Minibinder design against a GNAT family acetyltransferase

The site on this GNAT family acetyltransferase from Candidatus Izimaplasma posed a problem of mixed chemistry. Its helices offered greasy side chains, which tend to favor burial, alongside charged and polar groups, which are costly to take out of water without a partner. The starting point was a helical minibinder of 77 residues.

Target sequence: MYEVKFINSMDEFLDATQIILLLKDQMEYIGSPKTNEQLMKTIQLAFKQENAYLLVISDNSHVIGFAFFNIAIGMESAGKYLWLNEMHIHKNYRSKGYGKILFEEMRKWCEENQVVRIMGMADDSEERTKNFYKQQGAEIYKQDIISFKLKK

Starting binder: SGLSIDDPEGRRRLRETADEAQEAKRAGDDEEIRFILLDFMTSILSYDDLRPFAEVESSASDISSLADAFDRLARSY

Predicted complex (target, then binder):
Amino acid sequence: MYEVKFINSMDEFLDATQIILLLKDQMEYIGSPKTNEQLMKTIQLAFKQENAYLLVISDNSHVIGFAFFNIAIGMESAGKYLWLNEMHIHKNYRSKGYGKILFEEMRKWCEENQVVRIMGMADDSEERTKNFYKQQGAEIYKQDIISFKLKK
Amino acid sequence: SGLSIDDPEGRRRLRETADEAQEAKRAGDDEEIRFILLDFMTSILSYDDLRPFAEVESSASDISSLADAFDRLARSY
Repeated sequence: MYEVKFINSMDEFLDATQIILLLKDQMEYIGSPKTNEQLMKTIQLAFKQENAYLLVISDNSHVIGFAFFNIAIGMESAGKYLWLNEMHIHKNYRSKGYGKILFEEMRKWCEENQVVRIMGMADDSEERTKNFYKQQGAEIYKQDIISFKLKK
Repeated sequence: SGLSIDDPEGRRRLRETADEAQEAKRAGDDEEIRFILLDFMTSILSYDDLRPFAEVESSASDISSLADAFDRLARSY
């Protein structure tokens, strides 16, 4: 039995532990490992914002995946859009439809909240990831990212 | 990552964690207790080794009593 729900606190200790482990796994996978302190600080900051969201999927009361995203206002979108910052399913639960379920719940939420576009990034080399999003109806195209590092 | 409380290093880390959490509890710092316990669970144990700690959590009603439950577990070895 699965459940999809928004999380707005880390008060449930085992859920919090599973969320942090999944986040660490994702950050290591993309080559940007983070400490527990960095992850918890970022999550707590997100919970204080009105436009940052953590959506989790659980199997038999165990958190097995998440989508972390931000809602922004875009002049090009002429409205609200969702930036899918991170999405991850634990390796032992992949290819069982959980990613699709999680994405469809996020899409449903977008429709209910007048979000007109879902956007994100996939590494060009990640064919399985790109195919997953294409199956959900994504158009995939390339653009350069412009990035300035502002802190030491 | 991947340690077990069935080996001496895992037990040592559990005892250290339990002691640090009790110190934070005596200082009344619930957020520090939470960080100490979470850091142990996520830095030392694997995702697959969380099951024994579900029973520890179920015996505690708040973060302060969870620190006590960890202490009891640490002293049981």

All structures and outcomes here came from computational predictions assessed at the interface, not from measurements. Every replacement was in the binder, and each variant was compared with the baseline, the best design up to that point.

The first variant combined Leu37 to Ile, Asp39 to Gln, Ala54 to Tyr and Glu57 to Val, and its interface was predicted to bind worse. In the starting design, Leu37 lay against target Phe13, Asp39 hydrogen-bonded to target Asn36, Ala54 grazed target Leu14, and Glu57 bonded to the target backbone at Phe13 and Leu14. The variant could not be placed reliably, leaving the cause open.

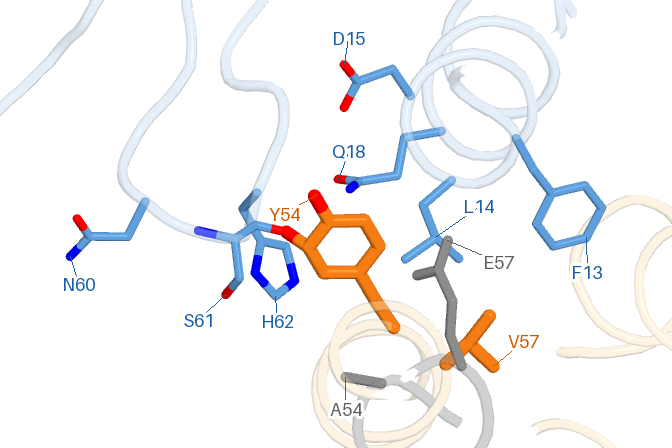
Glu57 to Val and Ala54 to Tyr near target Phe13, Leu14 and Gln18, with old side chains gray, new ones orange and target residues blue. In every panel, a dashed line is a polar contact in that particular model; some don't hold up in repeat predictions, and the text doesn't count them.

Benchmarked against the baseline, a variant with Asp39 to Phe, Arg51 to Val, Ala54 to Ile and Glu57 to Leu ranked higher for predicted binding. On the third helix, Val51 gained contact with target His62, and Ile54 reached across target Leu14, Gln18, Ser61 and His62. Leu57 gave up the backbone bonds but stayed on target Leu14 and removed a negative charge near target Glu12. Phe39 only brushed target Asn36, while binder Glu55 gained a hydrogen bond to target His62. Fuller packing and less repulsion probably helped, and all four replacements entered the baseline.

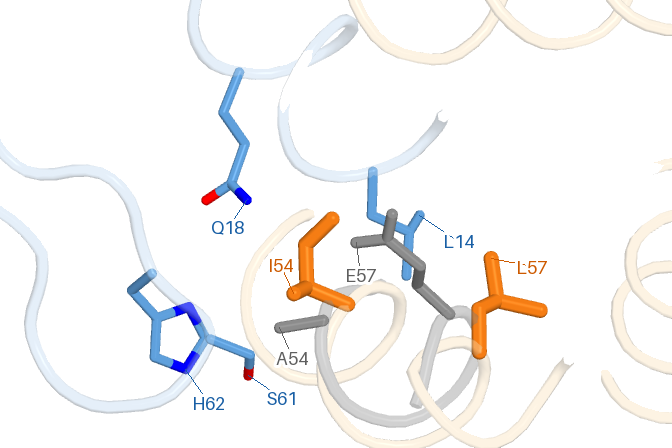
Glu57 to Leu and Ala54 to Ile beside target Leu14, Gln18, Ser61 and His62, with the old binder laid onto the new pose.

All told, the Leu38 to Val variant was expected to bind much more weakly. From the second helix, Leu38 had touched target Phe13, Thr17, Ile20 and Asn36. With the shorter valine no dependable pose emerged, suggesting that this baseline relied on leucine's reach.

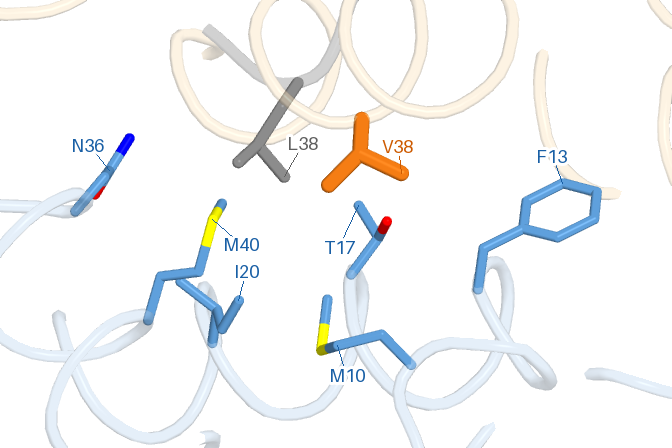
Leu38 to Val among target Phe13, Thr17, Ile20 and Asn36.

For Leu50 to Val, predicted affinity declined. Valine rested more fully on target Leu21 than leucine had, but binder Leu38 lost target Ile20 and Asn36, and binder Ser43 switched its hydrogen bond from target Lys24 to Asn36. Those shifts may have outweighed the local gain.

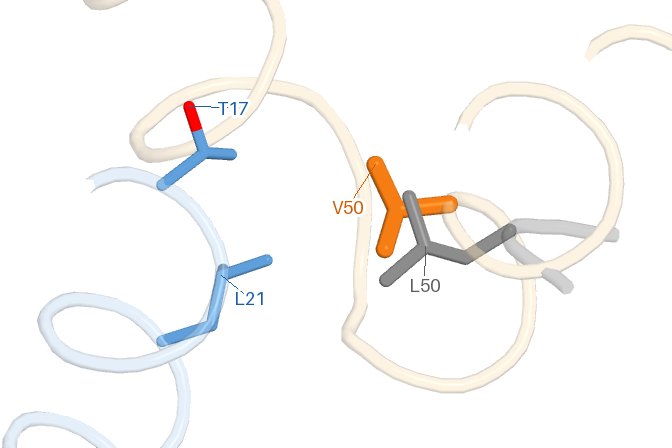
Leu50 to Val beside target Thr17 and Leu21.

With Phe35 to Tyr, Leu38 to Val and Leu50 to Val together, the modelled interface bound better. Tyr35 met target Met40, where phenylalanine had made no lasting contact. Val38 sat on target Phe13 and Met40, and Val50 on target Leu21. Binder Arg34 gained packing on target Met10 and a salt bridge to Asp11. Each valine had been unfavorable alone, so the combination apparently allowed a different seating, although tyrosine was never tested by itself. This became the baseline.

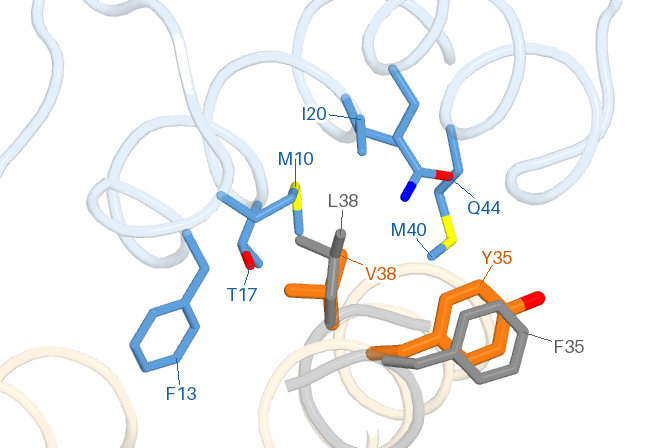
Leu38 to Val and Phe35 to Tyr near target Phe13 and Met40, with the old binder laid onto the new pose.

Against that baseline, Val38 to Ile, Ser46 to Thr and Asp48 to Gln ranked far lower for predicted binding, with no trustworthy placement. Ser46 had only skimmed target Leu21, and Asp48 target His90 and Asn92. Crowding by isoleucine against target Phe13 and Met40 was one possible cause.

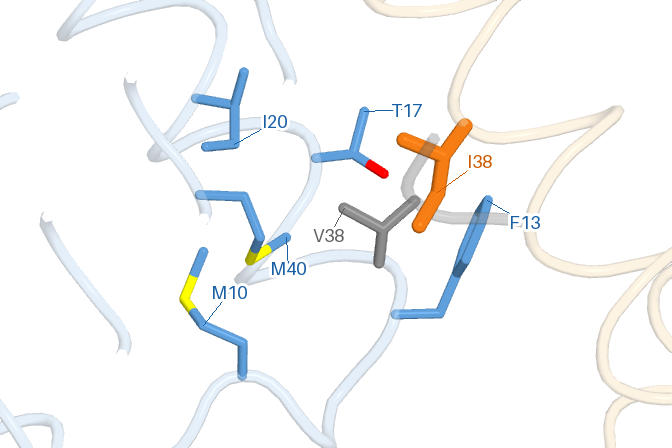
Val38 to Ile near target Met10, Phe13 and Met40.

The variant carrying Ser43 to Arg, Tyr47 to His and Val50 to Gln was expected to bind far more weakly, and its position was uncertain. Tyr47 had lain against target Gln18, Leu22 and His90 while hydrogen-bonding to the backbone of target Val63, a span histidine probably could not match. Glutamine also put a polar group where valine had covered target Leu21, and arginine added positive charge near target Lys24.

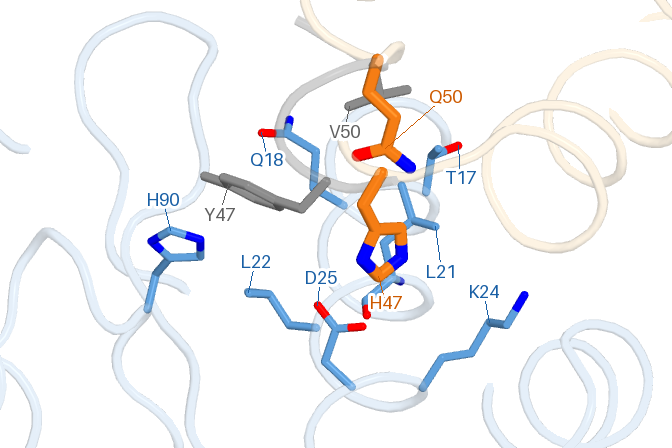
Tyr47 to His and Val50 to Gln near target Gln18, Leu21, Leu22 and His90, with the variant laid onto the earlier pose.

Phe39 to His, Ser43 to Asn and Leu66 to Tyr brought a steep decline in computed affinity and no settled pose. Ser43 had been marginal, but Phe39 had covered target Met40 and Leu66 target Phe13. More polar rings may have suited those greasy partners poorly.

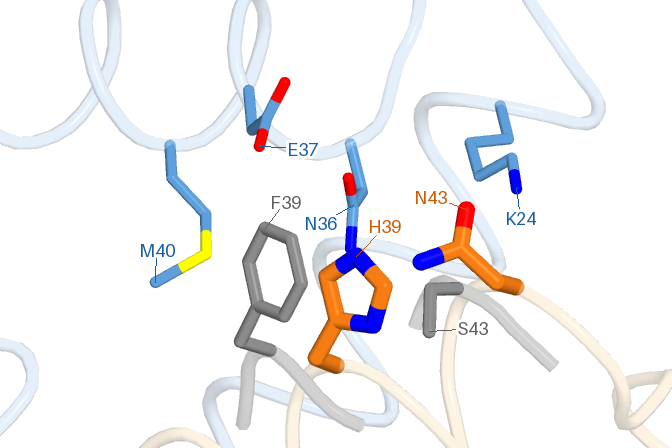
Phe39 to His and Ser43 to Asn near target Lys24, Asn36 and Met40.

For Tyr47 to His, Val51 to Ile, Glu55 to Leu and Leu66 to Glu, the interface was predicted to bind much worse and could not be modelled reliably. Besides shortening the side chain at 47, the changes enlarged a neighbor of target His62, removed the group that hydrogen-bonded to it, and put a charge where leucine had met target Phe13. Any of these could have contributed.

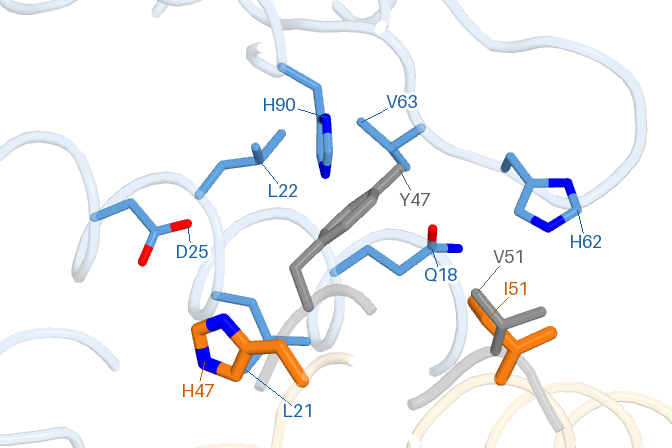
Tyr47 to His and Val51 to Ile near target Leu22, His62, Val63 and His90.

Measured against the baseline in prediction alone, Leu66 to Val ranked far higher for binding. The smaller side chain on the fourth helix kept its contact with target Phe13, which binder Ile63 now also reached, and binder Arg34 added packing on target Asp11. Trimming the leucine plausibly let the helix settle closer to the ring. Val66 was carried forward.

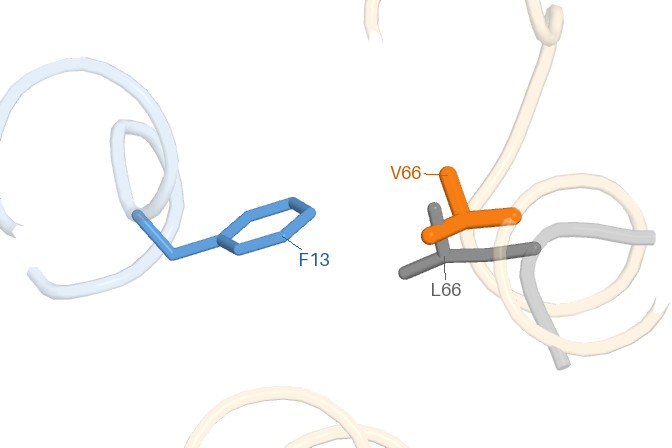
Leu66 to Val beside target Phe13.

Overall, Tyr35 to Ser, Phe39 to Lys, Leu45 to Arg and Val66 to Leu were expected to weaken binding greatly, and no clear pose resulted. The variant removed both rings from target Met40, introduced a charge near target Leu21 and restored the less favorable leucine beside target Phe13.

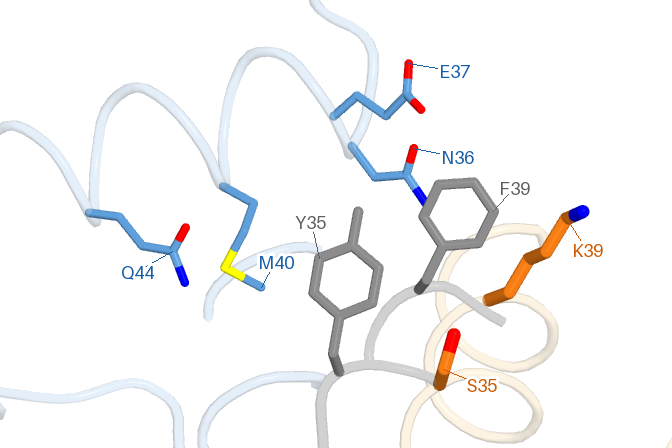
Phe39 to Lys and Tyr35 to Ser near target Asn36, Glu37 and Met40.

Predicted affinity fell with Val38 to Leu, Thr42 to Val, Ile54 to Leu and Ser58 to Arg. Val42 preserved threonine's packing but lacked the hydroxyl to bond with target Asn36. Leu38 traded target Met10 for Ala16 and Ile20, Leu54 lost target Ser61, and binder Val66 left target Phe13. Arg58 gained a salt bridge to target Asp15 and hydrogen bonds to Gln18, Ser61 and His62, which apparently did not compensate.

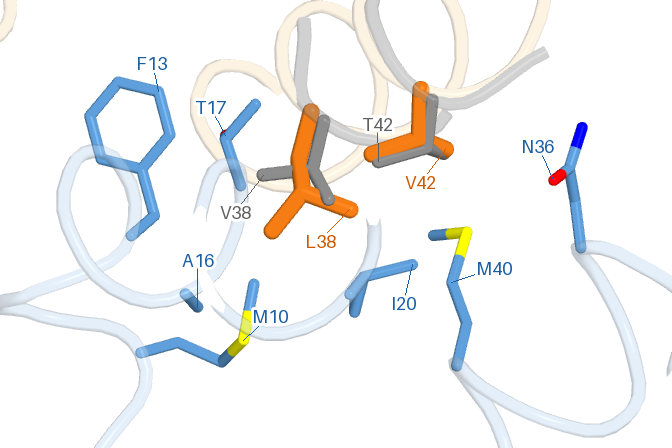
Thr42 to Val and Val38 to Leu near target Phe13, Thr17, Ile20 and Asn36.

With Gln22 to Arg, Glu23 to Ala and Ser46 to Thr, the modelled interface bound about the same, and the baseline stood. Positions 22 and 23, on the first helix, made no persistent target contact, and threonine grazed target Leu21 as serine had.

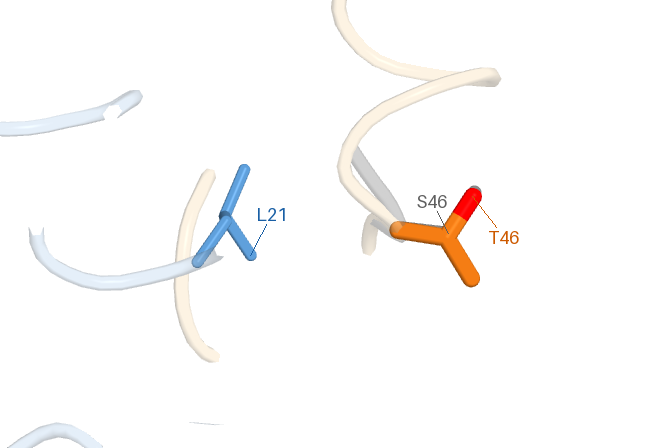
Ser46 to Thr beside target Leu21.

The Leu14 to Met variant ranked roughly level with the baseline for predicted binding and was not kept. Neither side chain at this first-helix position engaged the target steadily.

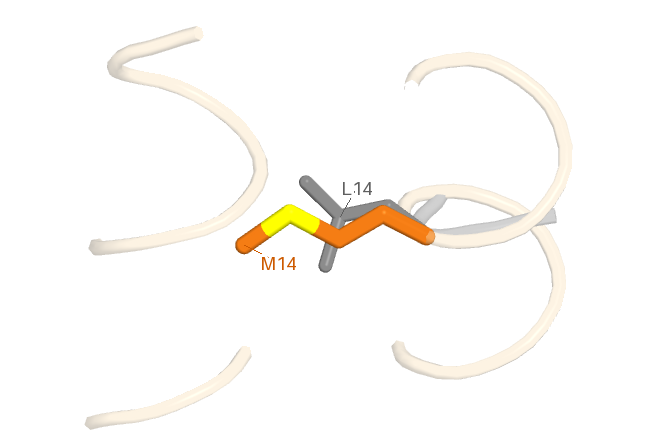
Leu14 to Met in the binder, with no target residue close enough to draw.

Taken together, Ser46 to Leu, Val50 to Ala, Ile63 to Lys and Val66 to Glu were expected to give far weaker binding, without a credible placement. Charges replaced both fourth-helix contacts with target Phe13, probably a poor exchange, and alanine offered less surface to target Leu21.

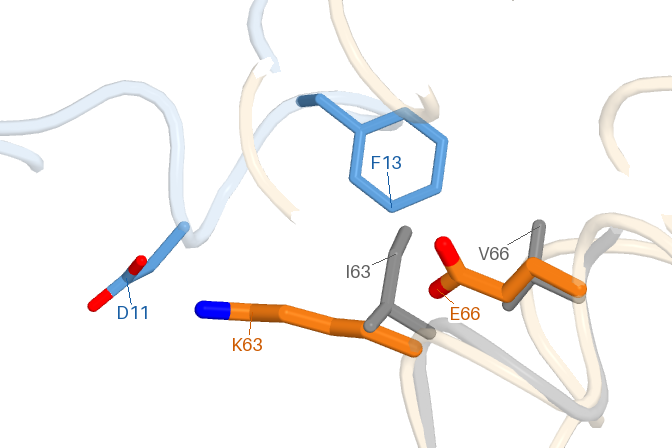
Val66 to Glu and Ile63 to Lys near target Asp11 and Phe13, with the variant laid onto the earlier pose.

Computed affinity dropped sharply with Val38 to Leu, Phe39 to Asp, Ile54 to Ala and Val66 to Leu. Leu38 moved off target Met10 and Met40, Asp39 also lost target Met40, and Ala54 retained only target Leu14. Leu66 still touched target Phe13, but binder Arg34 lost its salt bridge to target Asp11. The loss seemed to be spread across the interface.

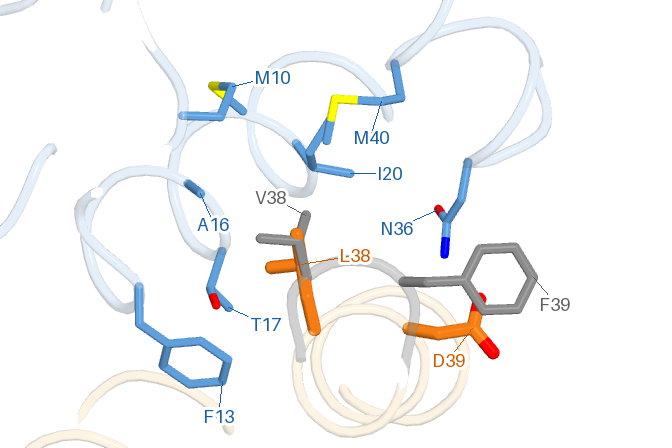
Val38 to Leu and Phe39 to Asp near target Met10, Phe13, Asn36 and Met40.

For Val38 to Thr, Phe39 to Tyr, Leu57 to Tyr and Ile63 to Val, the interface was predicted to bind far worse, and the pose was unresolved. Hydroxyls were added where nonpolar side chains had met target Phe13, Met40 and Leu14, which may have been costly to bury. Position 63 also lost reach toward target Phe13.

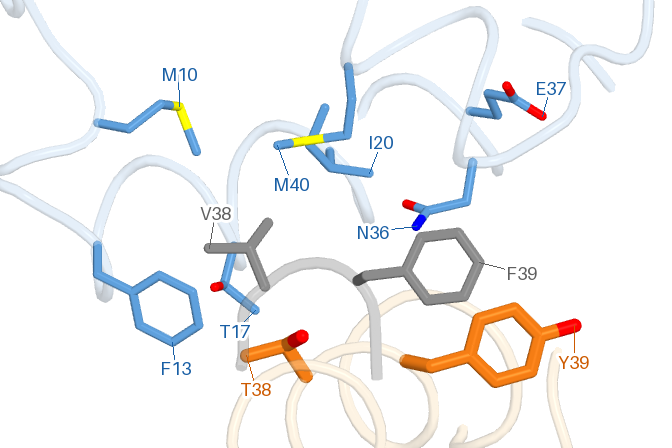
Val38 to Thr and Phe39 to Tyr near target Phe13, Asn36 and Met40.

Compared with the baseline, Thr42 to Val, Val51 to Arg, Ile54 to Ala and Val66 to Leu ranked much lower for predicted binding, with no reliable pose. The variant removed the hydroxyl that bonded to target Asn36 and reversed three earlier replacements facing target His62, Leu14 and Phe13, so no single cause could be assigned.

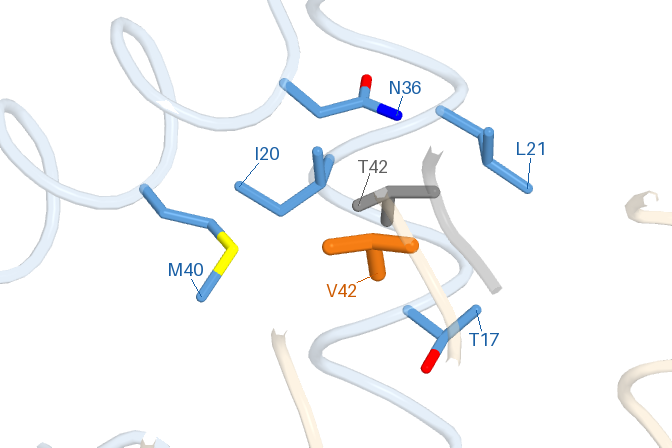
Thr42 to Val among target Thr17, Ile20, Leu21 and Asn36.

The best design was the baseline established by Leu66 to Val, which also carried Tyr35, Val38, Phe39, Val50, Val51, Ile54 and Leu57. It had a confidently modelled interface and was predicted to bind far better than the start.

Final binder: SGLSIDDPEGRRRLRETADEAQEAKRAGDDEEIRYILVFFMTSILSYDDVVPFIEVLSSASDISSVADAFDRLARSY

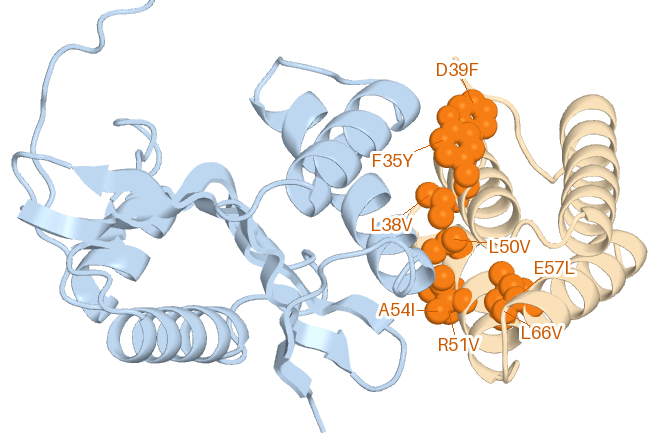
The final complex, with the target pale blue, the binder pale orange and side chains that differ from the start as orange spheres.

The predictions favored compact nonpolar side chains around target Phe13, supplied by binder Val38, Ile63 and Val66, with aromatic rings at 35 and 39 over target Met40. On the third helix they favored aliphatic residues: Val50 on target Leu21, Val51 on His62, and Ile54 and Leu57 on Leu14. The best design's polar anchors were binder Arg34 to target Asp11, Thr42 to target Asn36, Tyr47 to the backbone of target Val63, and Glu55 to target His62. Most of these preferences rested on combined replacements, and the valines at 38 and 50 were favorable only in combination. The changes to avoid, by these predictions, were charged or polar groups against the greasy patches, loss of the anchors, and leucine in place of valine at 66.